Student: What is the target?

Tutor: A DUF1508 domain-containing protein from unclassified Candidatus Gracilibacteria, possibly just one domain of it. The site is a patch of strands and neighbouring loops, with aromatic, aliphatic and polar side chains. Every structure and binding effect we discuss is predicted by computation, not measured.

Student: The target sequence is: MYKFRVSLSESKYYYFVLFSETGKVVLNSALYRTLQAVRKAMVSVKYNSSDDLKFEKIESNEKYFFTLKAGNDQIIGTSENYDSLKEVEEAIEGFKTNVGNSEVEENFSDKGWFCK

The binder, a nanobody numbered sequentially along its chain, starts as: EVQLLESGGGLVQPGGSLRLSCAASGRTFKFYVMAWFRQAPGKERELVSEINLFGVIYYADSVKGRFTISRDNSKNTLYLQMNSLKPEDTAVYYCNAVTRRGASVKDYWGQGTLVTVSS

Modelled complex:
Amino acid sequence: MYKFRVSLSESKYYYFVLFSETGKVVLNSALYRTLQAVRKAMVSVKYNSSDDLKFEKIESNEKYFFTLKAGNDQIIGTSENYDSLKEVEEAIEGFKTNVGNSEVEENFSDKGWFCK
Amino acid sequence: EVQLLESGGGLVQPGGSLRLSCAASGRTFKFYVMAWFRQAPGKERELVSEINLFGVIYYADSVKGRFTISRDNSKNTLYLQMNSLKPEDTAVYYCNAVTRRGASVKDYWGQGTLVTVSS
């Protein structure tokens, strides 16, 4: 079962990492200012993963990765780097097959950054 | 690894303007979410404004319409144009840069620049 892990950064950004059943990183989220936004982003990952047009494959400096977009073209998350475009395509297919059955783990204290 | 250096602070009268700069050194600036935070004496540090990799901008309600954040990726510099300054804007202003590093997030902070708004 795939698992989202939600965390809070030092500067109080919420983010998630999506892990495979074997603990490999599948997707690293964008940074979100609120817990509500990161929770909506996780729902959006599941919803948009079935649409090939929401994936963008990117080559930069001999590194290959993909992004996943929401319906408004904002990036929800970015994959790890791969050595080839073929590996990116395989990662996208594995992701699309498995993301629908995932769990959420929140690993942080929920304190608002305006209170610090 | 990444160093941030703020400049442009000073003493200004209410209603005045200042422009803060934050110069970044090290890796390319375009991969970072950049932000300005401020900390007034005796208060906690608060987010003022941020701009992400794609140019999406956030402003705190207290500065909306008066402050403008911008970035110049070719110069590795973040700016904050502060207009219609109020005594309540008096604080040390900090530049912040955030990036994903694999599954982790890495934060970098400048040393700050003082802005004093006083008649």
């Amino acid at each position: 079962m795939y698992k989202f892990r939600v965390s809070l950064s030092e500067s109080k950004y919420y983010y998630f990492v999506l892990f495979s059943e074997t603990g490999k990183v599948v997707l690293n989220s964008a940074l979100y200012r609120t817990l509500q936004a990161v929770r909506k982003a996780m729902v959006s990952v599941k919803y948009n993963s079935s649409d090939d047009l929401k994936f963008e494959k990117i080559e930069s400096n001999e590194k290959y990765f993909f992004t996943l977009k929401a319906g408004n073209d904002q990036i929800i998350g970015t994959s790890e780097n791969y050595d080839s475009l073929k590996e990116v395509e395989e990662a996208i297919e594995g992701f699309k097959t498995n993301v629908g059955n995932s769990e959420v783990e929140e690993n942080f204290s929920d304190k608002g950054w305006f209170c610090k | 690894e990444v160093q941030l250096l703020e400049s442009g602070g000073g003493l200004v009268q209410p209603g005045g303007s200042l422009r803060l700069s934050c110069a970044a050194s090290g890796r390319t600036f375009k991969f970072y979410v950049m932000a300005w935070f401020r900390q007034a004496p005796g208060k906690e540090r608060e987010l003022v404004s941020e701009i992400n990799l794609f140019g999406v901008i956030y402003y705190a309600d207290s500065v909306k319409g008066r402050f403008t954040i911008s970035r110049d990726n070719s110069k590795n510099t973040l700016y904050l144009q502060m207009n219609s300054l109020k005594p309540e804007d008096t604080a040390v202003y900090y530049c912040n840069a955030v990036t994903r590093r694999g599954a982790s997030v890495k934060d970098y902070w400048g040393q700050g620049t003082l802005v004093t708004v006083s008649s």

The first step makes G102V and D107N in CDR3. What happens?

Tutor: The calculation strongly disfavors the pair. In the parent sequence, meaning the best design so far, the Gly102 backbone hydrogen-bonds to target Asn28, while Asp107 lies against target Glu10 and Ser11 and hydrogen-bonds to the serine. The variant has no reliable placement, so neither substitution can be singled out.

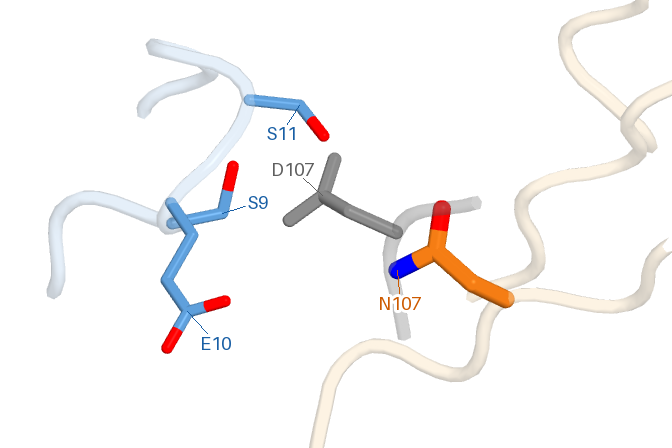
D107N beside target Ser9, Glu10 and Ser11, with the old side chain gray, the new one orange and target residues blue. These views use one predicted model apiece and draw its polar contacts as dashes; the description keeps to bonds found in a majority of the models.

Student: What about A35W in CDR1?

Tutor: Predicted affinity decreases sharply. Ala35 only grazes target Tyr13, and with tryptophan no convincing complex forms. There is probably too little room for so large a ring.

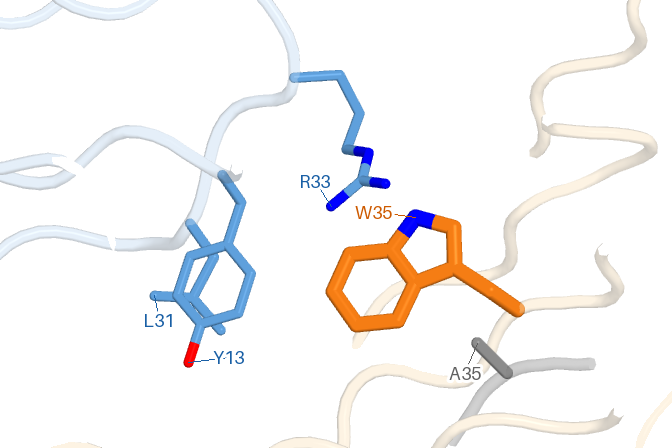
A35W with target Tyr13, Leu31 and Arg33.

Student: And V33T, also in CDR1?

Tutor: The modelled interaction is essentially unchanged. Val33 brushes target Tyr13 and Leu31, whereas the similarly sized but more polar threonine rests on Tyr13. That brings no clear gain, so valine stays.

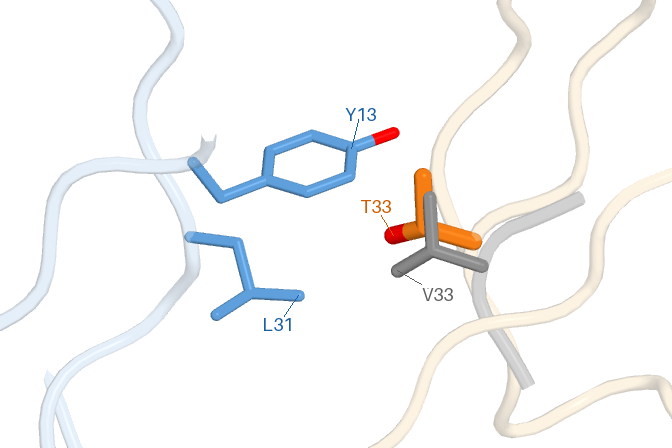
V33T with target Tyr13 and Leu31.

Student: Next come Y58E in CDR2 and G102S, A103G and S104G in CDR3.

Tutor: Predicted affinity increases, and all four enter the parent sequence. Ser102 hydrogen-bonds to target Glu80, and the backbone bond to target Asn28 passes from position 102 to Gly103. Gly104 comes into light contact, and framework Trp109 gains a hydrogen bond to target Glu10. The binder gives up the packing of Tyr58, Ala103 and Phe54 against target Arg33, Val17 and Ile75, respectively. The glycines may let the loop settle differently, but the credit belongs to the set.

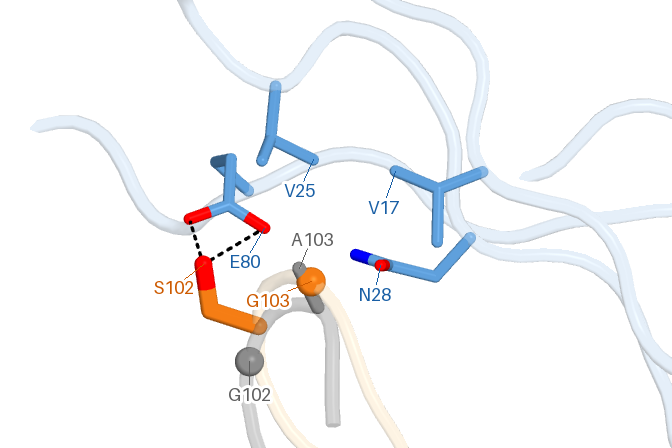
A103G and G102S with target Val17, Val25, Asn28 and Glu80.

Student: What do R100G and D107G do in CDR3?

Tutor: Predicted affinity holds about level, and the parent sequence stays. Arg100 lies across target Tyr15, Asn28 and Leu31 and makes hydrogen bonds nearby, while Asp107 holds the target's Glu10–Ser11 loop. The glycines lose nearly all of this, but the binder shifts, bringing its Arg27 to target Glu59 and its Phe31 to target Ile58 and Phe65. Those new contacts may compensate.

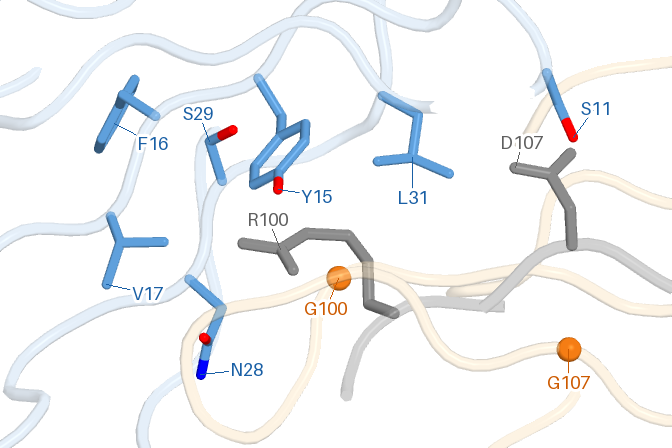
R100G and D107G with target Ser11, Tyr15, Asn28 and Leu31.

Student: Back at position 33, how does V33I fare?

Tutor: The calculation favors it, and it is carried forward. Isoleucine sits against target Tyr13, which valine only skims, although the binder's Val98 loses its packing with target Leu31. Since threonine also reaches the ring without a gain, the extra nonpolar bulk seems to be what helps.

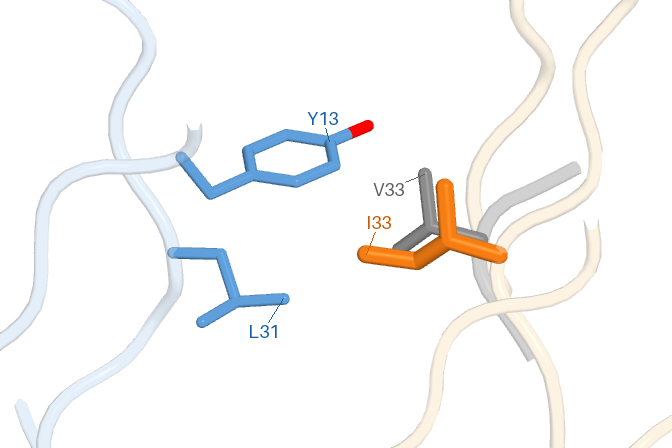
V33I with target Tyr13 and Leu31.

Student: Suppose we make E50A in CDR2 along with R100N.

Tutor: The modelled interaction gets much weaker. Alanine cannot make Glu50's hydrogen bond to target Tyr13 or its salt bridge with target Arg33. Asn100 keeps target Tyr15 and Asn28 but loses Leu31. The binder's Ile33 and Val98 also come off Tyr13, and Ser102 leaves target Glu80. New hydrogen bonds from binder Arg101 apparently cannot make up for this.

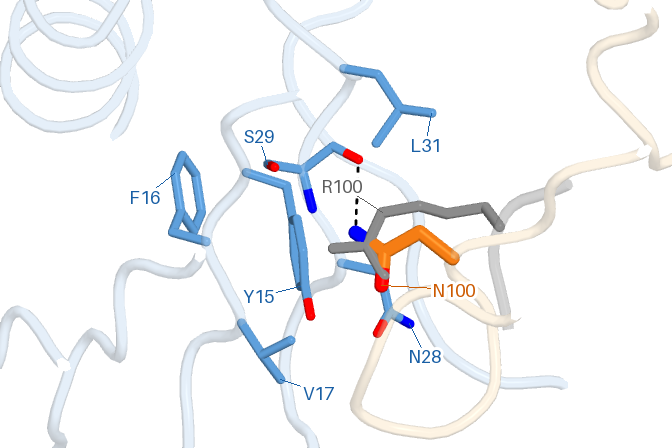
R100N with target Tyr15, Asn28, Ser29 and Leu31.

Student: And I33F, R100G, R101K and S102T together?

Tutor: They are heavily disfavored by the calculation, which finds no dependable binding arrangement. The set alters the side chains that meet target Tyr13, Tyr15 and Glu80 all at once. R100G also appears in an earlier, neutral step, so it need not be the cause.

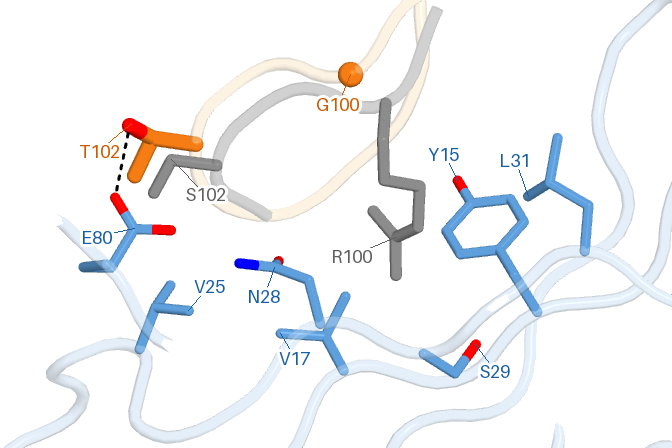
R100G and S102T with target Tyr15, Asn28, Leu31 and Glu80.

Student: What if CDR3 takes V98I, R100F, S102Y and G104Y?

Tutor: Predicted affinity decreases by a wide margin. Ile98 and Phe100 do cover nonpolar target surface, and Tyr104 reaches target Arg5. But the binder moves, losing the bond from position 102 to target Glu80, Gly103's bond to target Asn28 and Glu50's salt bridge. The added rings may be too bulky for the original fit.

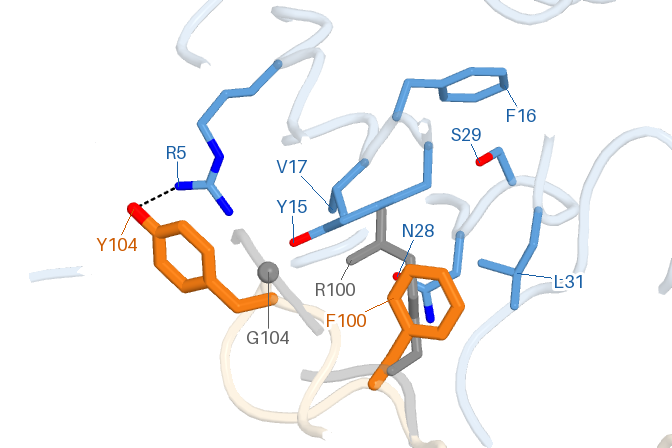
R100F and G104Y with target Arg5, Tyr15, Val17 and Asn28, the old binder laid onto the new pose.

Student: Does F29I in CDR1 matter?

Tutor: The calculation is indifferent to it. Neither side chain has a lasting contact with the target, and Phe29 is retained.

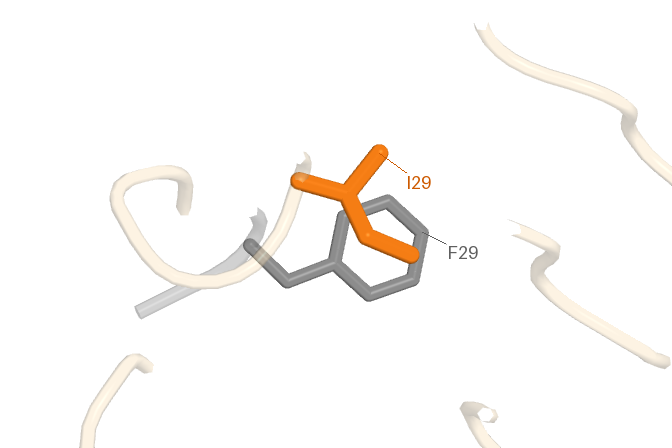
F29I, with no target residue close enough to be drawn.

Student: How about R100M with V105A?

Tutor: The modelled interaction gets stronger, making this the new parent sequence. Methionine keeps arginine's packing against target Tyr15, Asn28 and Leu31 without its hydrogen bonds to the target backbone, which suggests that a long, flexible chain matters more here than charge. Ala105 stays on Tyr15 but releases target Ser9, which now hydrogen-bonds to binder Asp107. Binder Val98 also regains Leu31. Either substitution, or both, could account for the gain.

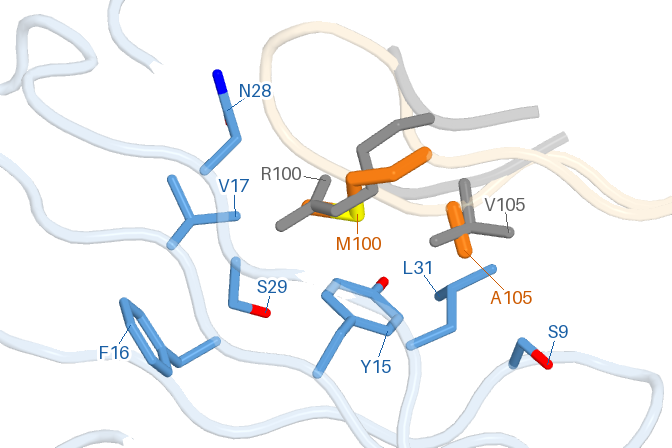
R100M and V105A with target Ser9, Tyr15, Asn28 and Leu31.

Student: The next step combines E50R, E58D, N96T and V98P.

Tutor: There is a large decrease in predicted affinity. Arg50 replaces a salt bridge with a positive charge close to target Arg33, a plausible penalty even though Asp58 now pairs with that arginine. Thr96 and Pro98 keep much the same contacts as before, though proline could strain the backbone.

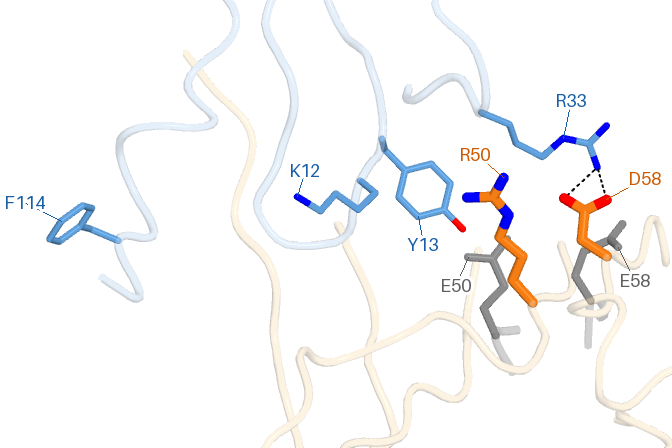
E50R and E58D with target Lys12, Tyr13, Arg33 and Phe114.

Student: What does R101E do by itself?

Tutor: It leaves predicted affinity much as it is, and is not adopted. Both side chains make only glancing contact with target Asn28, so charge here appears to matter little.

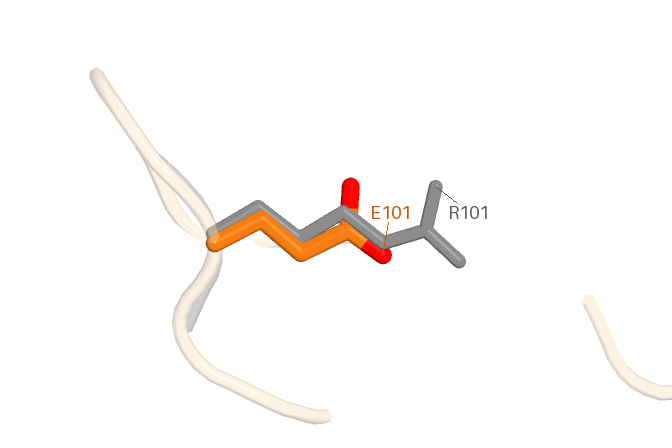
R101E, with no target residue close enough to be drawn.

Student: And T99I paired with D107G?

Tutor: The modelled interaction gets far weaker. Position 99 stays at the fringe of target Leu31, but Gly107 gives up the aspartate's hydrogen bonds to target Ser9, Glu10 and Ser11, and binder Trp109 lifts off Ser11. A new bond from binder Asn96 to Ser11 seems a poor replacement. Unlike the earlier step with D107G, this one has no shift to supply contacts elsewhere.

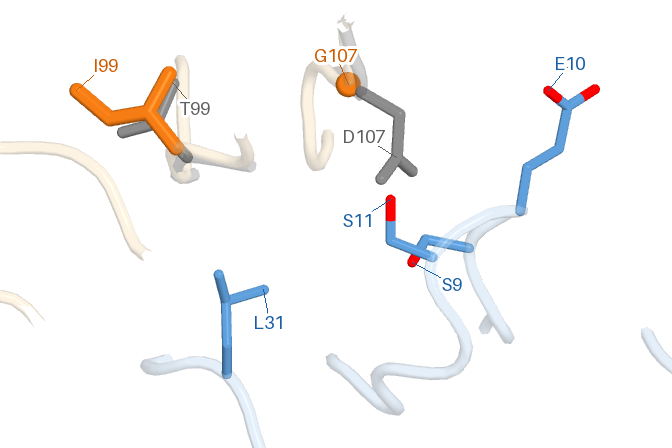
D107G and T99I with target Ser9, Glu10, Ser11 and Leu31.

Student: What follows from N96Y and M100V?

Tutor: This pair is disfavored by the calculation. Tyr96 hydrogen-bonds to target Ser11, and Val100 retains methionine's partners and adds target Ser29. However, the binder shifts, and its Asp107 loses bonds to target Ser9 and the Glu10 backbone. Those losses may outweigh the fresh contacts from binder Phe31 and Phe54.

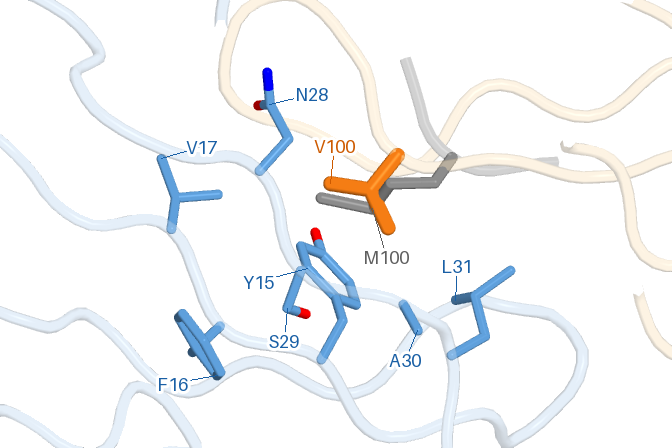
M100V with target Tyr15, Asn28, Ser29 and Leu31.

Student: Now take E50G, V98Q, G103L and A105S.

Tutor: Predicted affinity decreases steeply, and no trustworthy pose emerges. The set removes the partner of target Arg33, puts polar groups where the binder meets target Tyr13, Leu31 and Tyr15, and enlarges the glycine that bonds to target Asn28. Any of these could contribute.

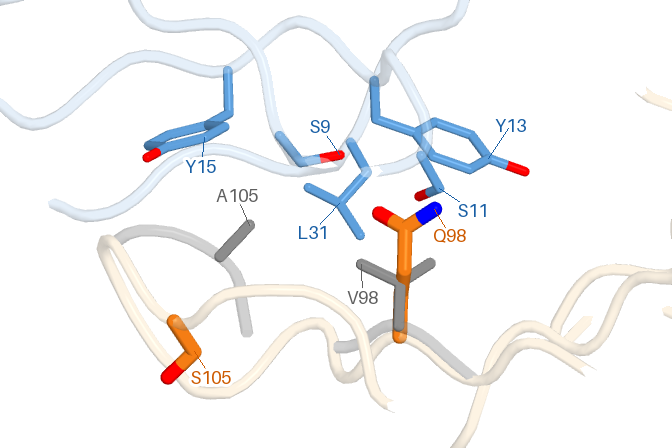
V98Q and A105S with target Tyr13, Tyr15 and Leu31, the variant laid onto the earlier design's pose.

Student: How do T99V, M100R, R101K and G104S come out?

Tutor: The calculation disfavors them strongly. Arg100 recovers its hydrogen bonds to the target backbone at Phe16 and Ser29, while Val99 and Ser104 lose only faint contacts and Lys101 behaves like arginine. The contacts do not explain a drop this large.

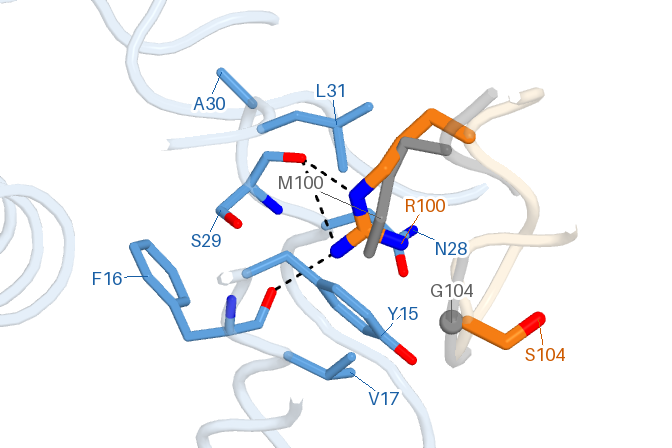
M100R and G104S with target Tyr15, Phe16, Asn28 and Ser29.

Student: And V98I, R101K, A105G and D107Y?

Tutor: The modelled interaction gets much weaker, with no credible docking. Glycine removes the methyl group that meets target Tyr15, and tyrosine is unlikely to reproduce Asp107's bonds around target Ser11, but the individual effects cannot be separated.

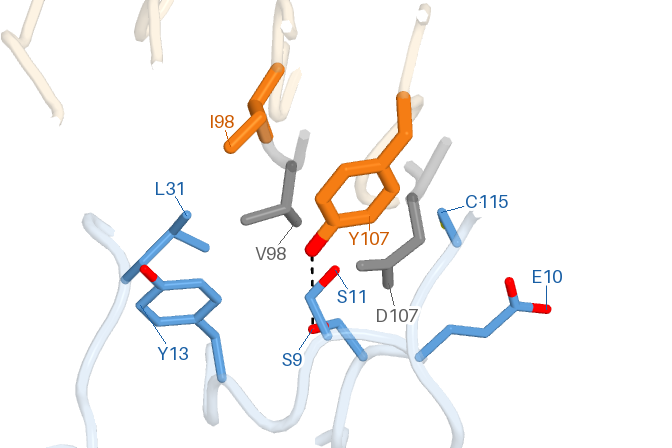
D107Y and V98I with target Ser9, Glu10, Ser11, Tyr13 and Leu31.

Student: What about F54G in CDR2?

Tutor: Predicted affinity hardly moves. Phe54 has no persistent target contact in this parent sequence, and neither does glycine, so the phenylalanine stays.

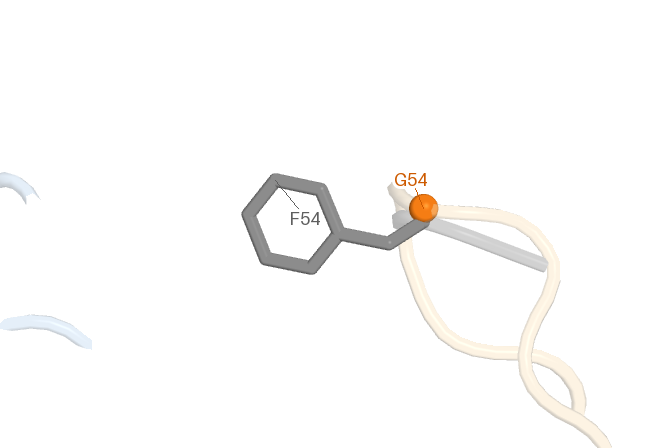
F54G, with no target residue close enough to be drawn.

Student: Which design comes out best overall?

Tutor: The one carrying V33I, Y58E, R100M, G102S, A103G, S104G and V105A. Its interface is modelled with confidence, and its predicted affinity is far above that of the start.

Its sequence is: EVQLLESGGGLVQPGGSLRLSCAASGRTFKFYIMAWFRQAPGKERELVSEINLFGVIEYADSVKGRFTISRDNSKNTLYLQMNSLKPEDTAVYYCNAVTMRSGGAKDYWGQGTLVTVSS

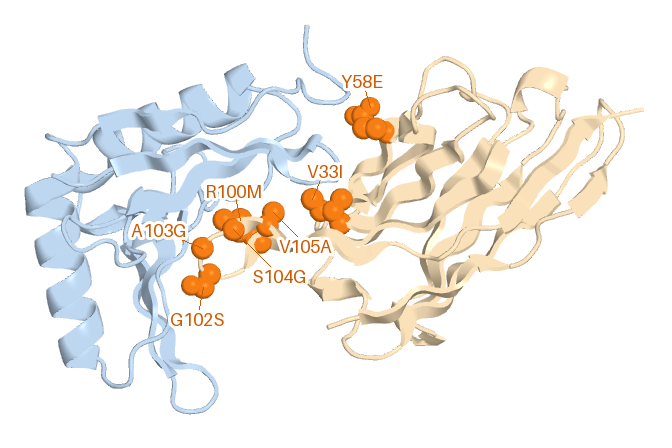
The whole final complex, target pale blue and binder pale orange, with side chains that differ from the start as orange spheres.

Student: So what does this target want from a binder?

Tutor: The predictions favor moderately sized nonpolar side chains over the target's Tyr13, Tyr15 and Leu31: Ile33, Val98, a flexible Met100 and a small Ala105. Framework Phe37 and Leu47 add packing against target Trp113. Around this core they favor well-placed polar groups, with Glu50 facing target Tyr13 and Arg33, Ser102 reaching target Glu80, the Gly103 backbone meeting target Asn28, and Asp107, helped by Trp109, holding target Ser9 to Ser11. Binder positions 29, 54 and 101 tolerate the substitutions tried.

The predictions argue against tryptophan at binder position 35. Less certainly, because these come in combinations, they argue against losing the acid at 50, putting bulky residues at 102 to 104, and replacing Asp107 with nothing to compensate.